Client: My target is a PadR family transcriptional regulator from Lysinibacillus alkalisoli: MYDMFMDNNNEKWLNQLKKGMLELSVLLILKKGDSYGYEIVKTMNQLEAFTISQAAIYPVLKRLLTAQYITSYWVEVENNPARKYYKITEEGISLLTQRMVDYESLYTAIQFLDKEL

The starting nanobody is: QVQLVESGGGLVQTGDSLRLSCAASGRTEGIFNMGWFRQAPGKERELVAAIDVSDGSTYYADFAKGRFTISRDNAKNMLYLRMSSLKPEDTAVYYCAAEAIEVKSGKLKPEQYWGQGTQVTVSS

A model of the two together, with the target as the first chain:
Amino acid sequence: MYDMFMDNNNEKWLNQLKKGMLELSVLLILKKGDSYGYEIVKTMNQLEAFTISQAAIYPVLKRLLTAQYITSYWVEVENNPARKYYKITEEGISLLTQRMVDYESLYTAIQFLDKEL
Amino acid sequence: QVQLVESGGGLVQTGDSLRLSCAASGRTEGIFNMGWFRQAPGKERELVAAIDVSDGSTYYADFAKGRFTISRDNAKNMLYLRMSSLKPEDTAVYYCAAEAIEVKSGKLKPEQYWGQGTQVTVSS
């Protein structure tokens, strides 16, 4: 629809920001405890800034698995379907720590440009 | 809001193969996990196999490894269980199951959905 394309400029900007933050957000969630796909998506969608689909999270999880920042395992519990859980690794915790420092540094720099210049 | 309907059960002989199907309908967009269960007379229901909808990875109970294959057709919302080298001890009602996301609900747990089951009988 023609009108849908006119509304996309702001969404493009926000989606690029969210893309950069998805990896960090997933690592933060997993630092609090091992989780499966439903919990990760639900947790993020409780935050106003993060409205995402299950399809948007999978590429992030795959990248983190491939880079060994997380691992996965199956849980079989009586009378429940087996679920695939994700667990942050020690390398993943190190990455998360560095990403938090990077985020704070970038935000501080932006505030300096806004206020001191 | 998800409905699951199994088909493909029946009477077969030891050594035969059989493919079960499960059609998912309704609000299927939130399905993140699917599986097959079975229940033999006088026994508790047990997991046969599961599939992660997001990445297609699979999990099998020990008795199913090497004989059964779970697969999914995302475009058709179909789940399959191919069973080979069937034995009398595989005689059971087979159930399709799914778990789905309710993103906007206040619920902390996913919703579970079950089919009515399809009978598989393996004669000696």

Where does it sit?

Consultant: Across the target's helical residues Y38, V41, K42, N45, Q54 and Y58, strand residues W74, R83 and K84, and a loop including E76 and N79 to A82. Numbering is sequential along each chain, with no antibody scheme. All structures and binding outcomes here are computed predictions, not measurements. Each step is compared with the parent, the best design so far.

Client: What does K109->T + P110->K + Q112->L do in CDR3?

Consultant: It is predicted to strengthen binding and becomes the parent. Where proline only grazed the target, K110 lies against target Y36 and Y38, though near the positive R83. T109 brushes target Y38, and L112 gives up a hydrogen bond to target N80. Lysine's long chain covering the rings may explain the gain, but no mutation is isolated.

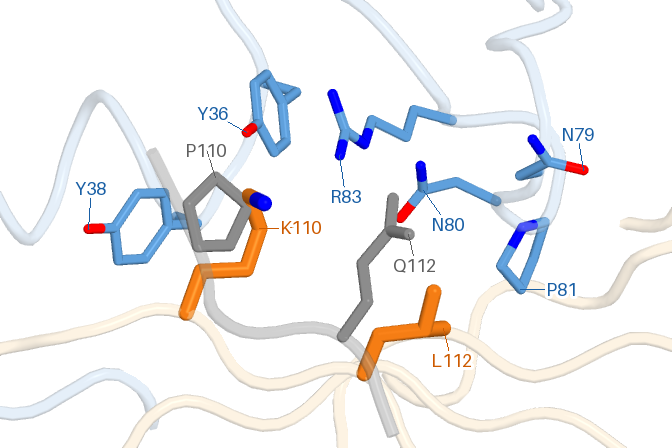
P110->K and Q112->L near target Y36, Y38, N80 and R83, with old side chains gray, new ones orange and target residues blue. Only one of the repeated predictions is pictured each time, with dashes for its possible hydrogen bonds; the discussion ignores those that don't recur across predictions.

Client: And G30->M + N33->T + G35->L in CDR1?

Consultant: That ranks far lower. Binder N33 hydrogen-bonded to the backbone of target P81 and A82, whereas threonine rests against W74. L35 adds bulk against that loop, and binder A50 loses contact with it, suggesting the loop is displaced. M30, like glycine, only skims target Q54.

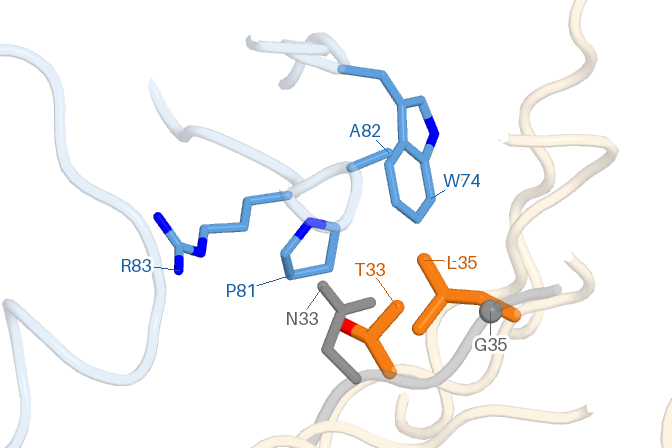
N33->T and G35->L beside target W74, P81 and A82.

Client: What about F32->A + S54->K + G106->S, one in each CDR?

Consultant: Predicted binding is much weaker. Alanine loses the contact that F32's ring made with target Y36 and Y38, a plausible cost. Binder K54 still meets target Y58, and position 106 makes no lasting contact either way.

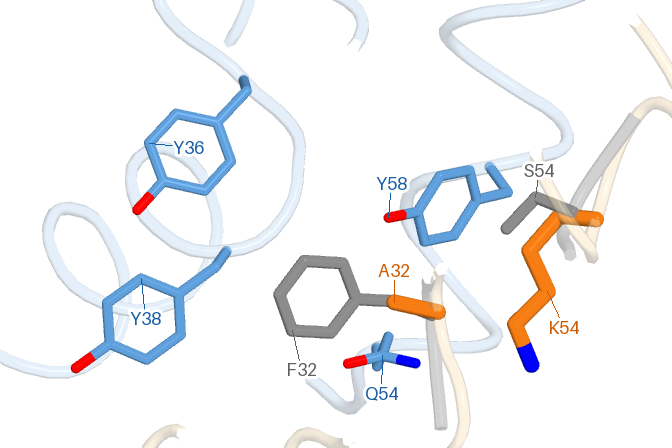
S54->K and F32->A with target Y36, Y38, Q54 and Y58.

Client: How does D52->E + S54->N fare in CDR2?

Consultant: It is predicted to bind more tightly, and both mutations carry forward. Aspartate leaned on target W74, while the longer glutamate also reaches K84 and hydrogen-bonds to Y58. Binder N54 keeps serine's contact with target Y58 and adds a hydrogen bond to target Q54. Extra reach probably helps these polar groups find partners.

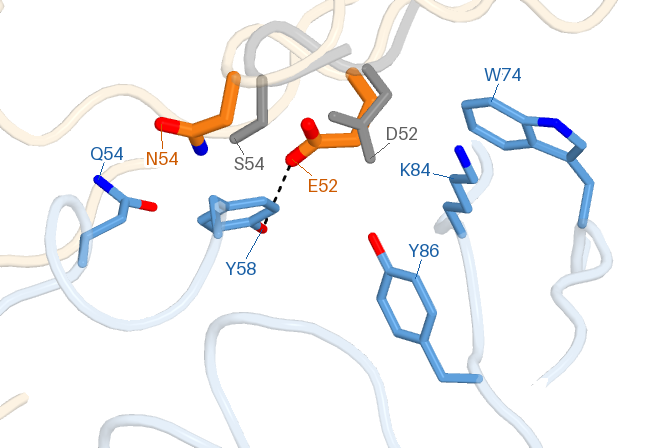
D52->E and S54->N among target Q54, Y58, W74 and K84.

Client: And A50->W + D55->N, also in CDR2?

Consultant: It ranks far lower, and the complex cannot be placed reliably. In the parent, A50 fits against target P81 and A82, and D55 forms a salt bridge with target K84. Tryptophan may be too large, and asparagine removes the charge, but without a dependable structure both explanations are conjecture.

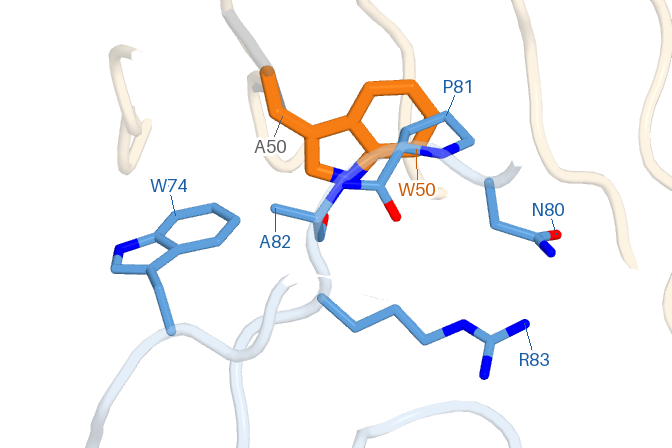
A50->W laid onto the parent's pose, near target W74, P81 and A82.

Client: What of G30->T + M34->L in CDR1, with I101->K in CDR3?

Consultant: This is predicted to weaken binding sharply. Isoleucine touched target Y38 and Q54, but lysine keeps only Y38 and brings a charge. T30 loses a faint contact and L34 still grazes target P81. Binder N33 also loses its bond to P81, so the disturbance seems to spread.

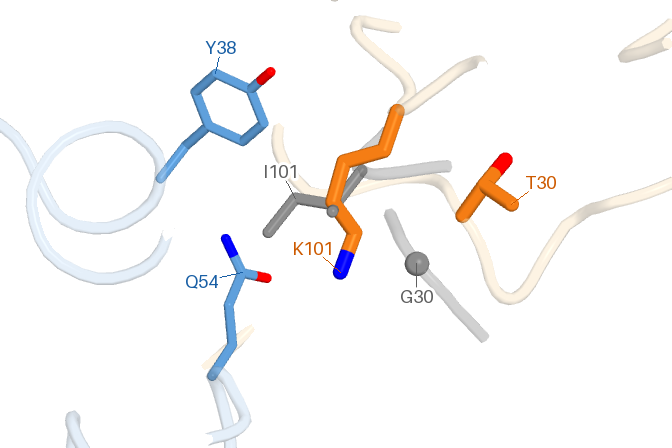
I101->K and G30->T with target Y38 and Q54.

Client: How about N54->W in CDR2, with I101->M + K110->F in CDR3?

Consultant: The design ranks far below the parent. W54 stays against target Y58 without the hydrogen bond to target Q54. F110 touches target Y38 but loses Y36 and the backbone hydrogen bond to Y38. M101 keeps isoleucine's partners. Added hydrophobic bulk apparently fails to replace the lost contacts.

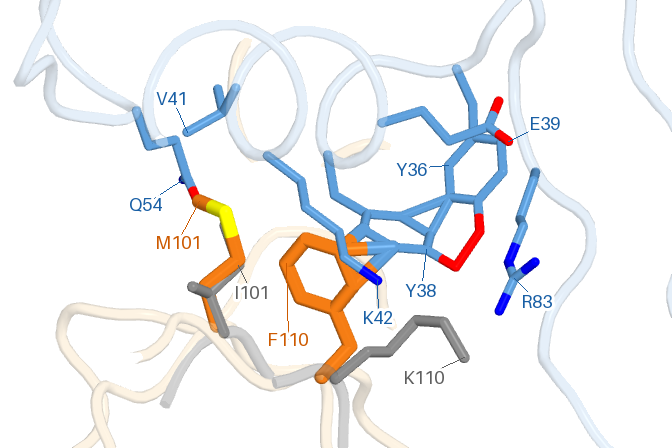
K110->F and I101->M near target Y36, Y38, Q54 and R83.

Client: And N54->G in CDR2, with L108->Y + L112->Y in CDR3?

Consultant: It is predicted to bind more weakly. Y108 gains a hydrogen bond to target N45 but loses leucine's contact with V41, and Y112 bonds to target R83. Glycine gives up the bond to target Q54 and most contact with Y58, which may outweigh those gains.

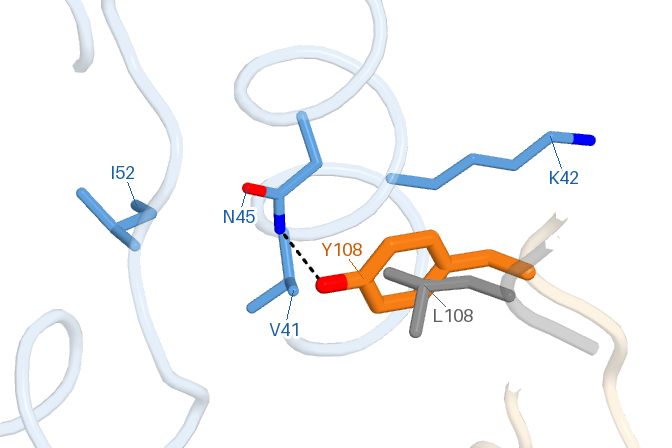
L108->Y beside target V41, K42 and N45.

Client: What does S57->E in CDR2 do with L112->R in CDR3?

Consultant: The pair ranks lower. E57 turns a hydrogen bond with target K84 into a salt bridge, and R112 bonds to the backbone of target N79, which leucine only brushed. Binder N54 loses its bond to target Q54, but the contacts don't clearly explain the drop.

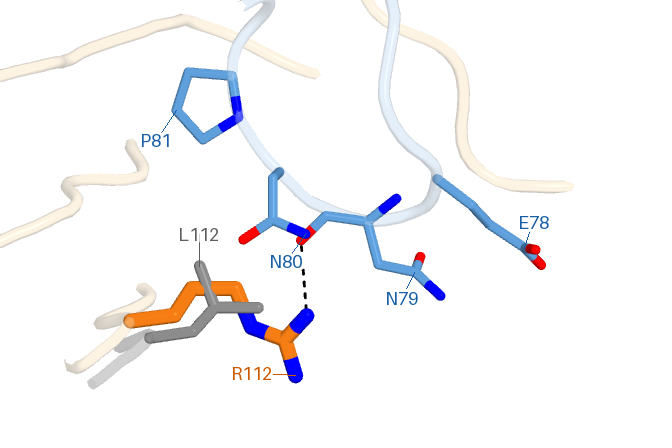
L112->R near target N79, N80 and P81.

Client: And G30->T in CDR1 with T58->S in CDR2?

Consultant: Predicted binding is essentially unchanged, so the parent stays. Both positions are peripheral: T30 loses a faint touch on target Q54, and S58 skims target W74 as threonine did. This suggests the earlier fall involving G30->T came from its companions. Binder N54's hydrogen bond vanishes here too, so it seems dispensable.

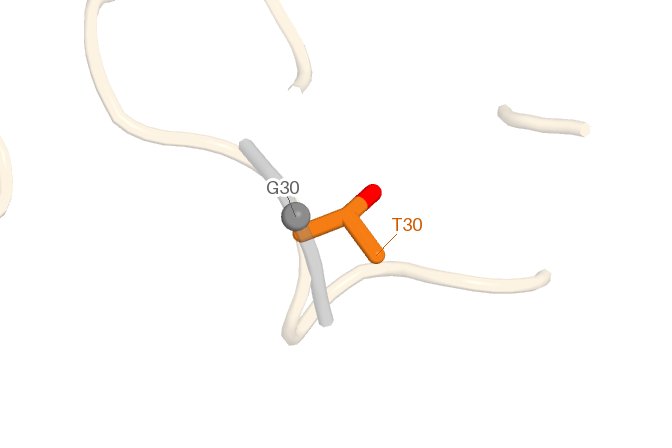
G30->T, with no target residue close enough to draw.

Client: What about E52->D in CDR2 and K110->E in CDR3?

Consultant: Together they are predicted to weaken binding. E110 replaces a like-charge encounter with a salt bridge to target R83, but loses the backbone bond to Y38. The shorter D52 loses its bond to target Y58 and hardly reaches W74 or K84. That loss could mask a benefit from the charge swap.

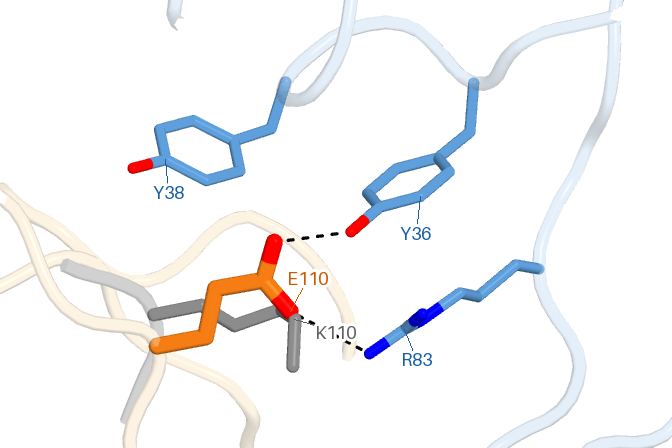
K110->E with target Y36, Y38 and R83.

Client: And M34->F in CDR1 with D55->F in CDR2?

Consultant: This variant ranks lower. F55 settles against target Y58, L61, K62, L65 and Y86, but sacrifices the K84 salt bridge, and binder E52 comes off target Y58. F34 remains marginal near target P81. The new hydrophobic contact seems not to repay the polar losses.

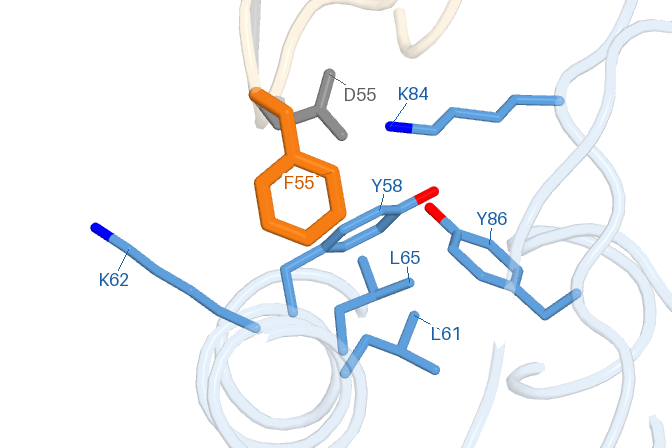
D55->F among target Y58, L61, K62, L65, K84 and Y86.

Client: How does N54->Y in CDR2 do with I101->V + L108->Y in CDR3?

Consultant: It is predicted to bind more tightly and becomes the parent. Y54 trades a hydrogen bond for ring contact along target Q54, A55 and Y58, while V101 keeps isoleucine's partners. Y108 extends leucine's reach from target V41 and N45 to Y38 and K42, hydrogen-bonding to target Q54 and, through backbone, to Y38. It sat differently in the earlier, lower-ranked design, so its value may depend on neighbours such as the smaller V101.

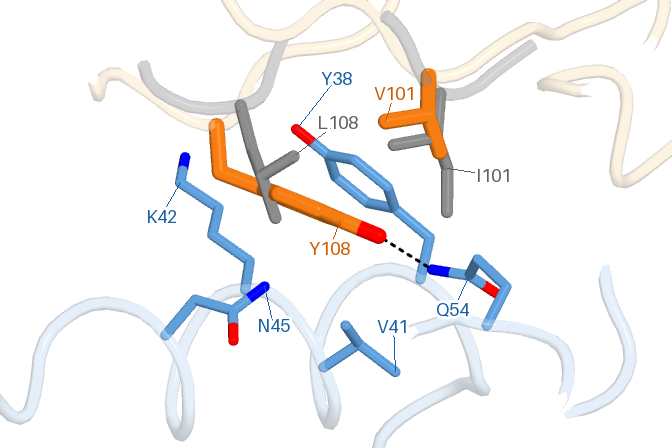
L108->Y and I101->V with target Y38, V41, K42, N45 and Q54.

Client: And F32->L + N33->S in CDR1, with Y59->F in CDR2?

Consultant: Much weaker binding is predicted. L32 still touches target Y38, but S33 loses the backbone bonds to target P81 and A82. F59 keeps tyrosine's nonpolar contacts yet lacks the hydroxyl that bonded to target E76. Losing these anchors on the loop is a likely cause.

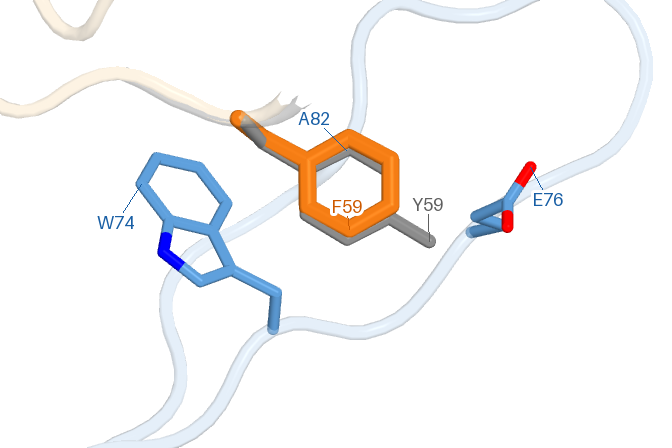
Y59->F beside target W74, E76 and A82.

Client: What about A50->P + S57->R in CDR2, with Y108->Q in CDR3?

Consultant: It ranks far lower. P50 shifts from target P81 toward W74, and R57 replaces a hydrogen bond to target K84 with a probably repulsive charge. Q108 bonds to target N45 but loses V41 and tyrosine's bonds to Y38 and Q54. Any of these could contribute.

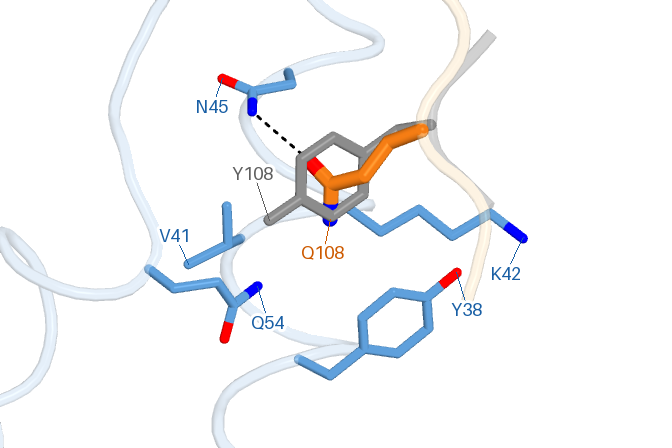
Y108->Q with target Y38, V41, K42, N45 and Q54.

Client: Which design comes out best overall?

Consultant: The one carrying D52->E + S54->Y + I101->V + L108->Y + K109->T + P110->K + Q112->L. It ranks far above the start, with a confidently predicted interface: QVQLVESGGGLVQTGDSLRLSCAASGRTEGIFNMGWFRQAPGKERELVAAIEVYDGSTYYADFAKGRFTISRDNAKNMLYLRMSSLKPEDTAVYYCAAEAVEVKSGKYTKELYWGQGTQVTVSS

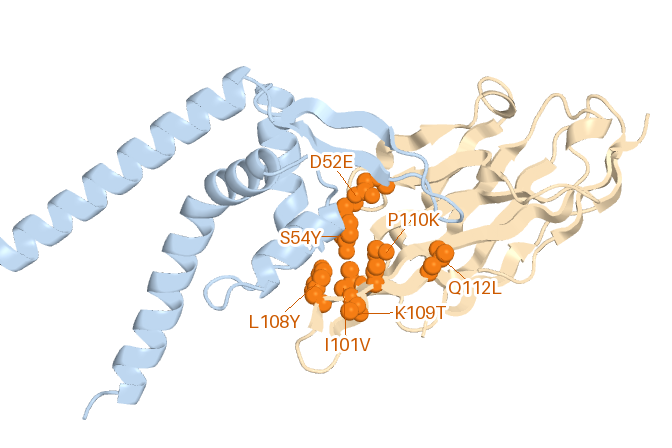
The final complex, with the target pale blue, the binder pale orange and side chains that differ from the start as orange spheres.

Client: So what does this target want?

Consultant: The predictions favor covering target Y38 and the neighbouring helical surface with binder F32, a compact hydrophobic residue at 101, tyrosine at 108 and lysine at 110. Around target Y58, they favor glutamate's reach at 52 and tyrosine at 54. Target K84 suits the binder's acidic D55 and small, polar S57.

On the target's loop, they favor N33 bonding to the backbone, a small A50 against P81 and A82, and Y59's hydroxyl toward E76. Framework F37 and L47 support that loop, and binder E99 pairs with target R83, though none of these is varied.

They disfavor bulk at binder 35 or 50, positive charge at 57 or 101, and trading established polar anchors for hydrophobic surface. An added salt bridge does not guarantee a higher rank. Since mutations always come in groups, each preference for a single position remains an inference.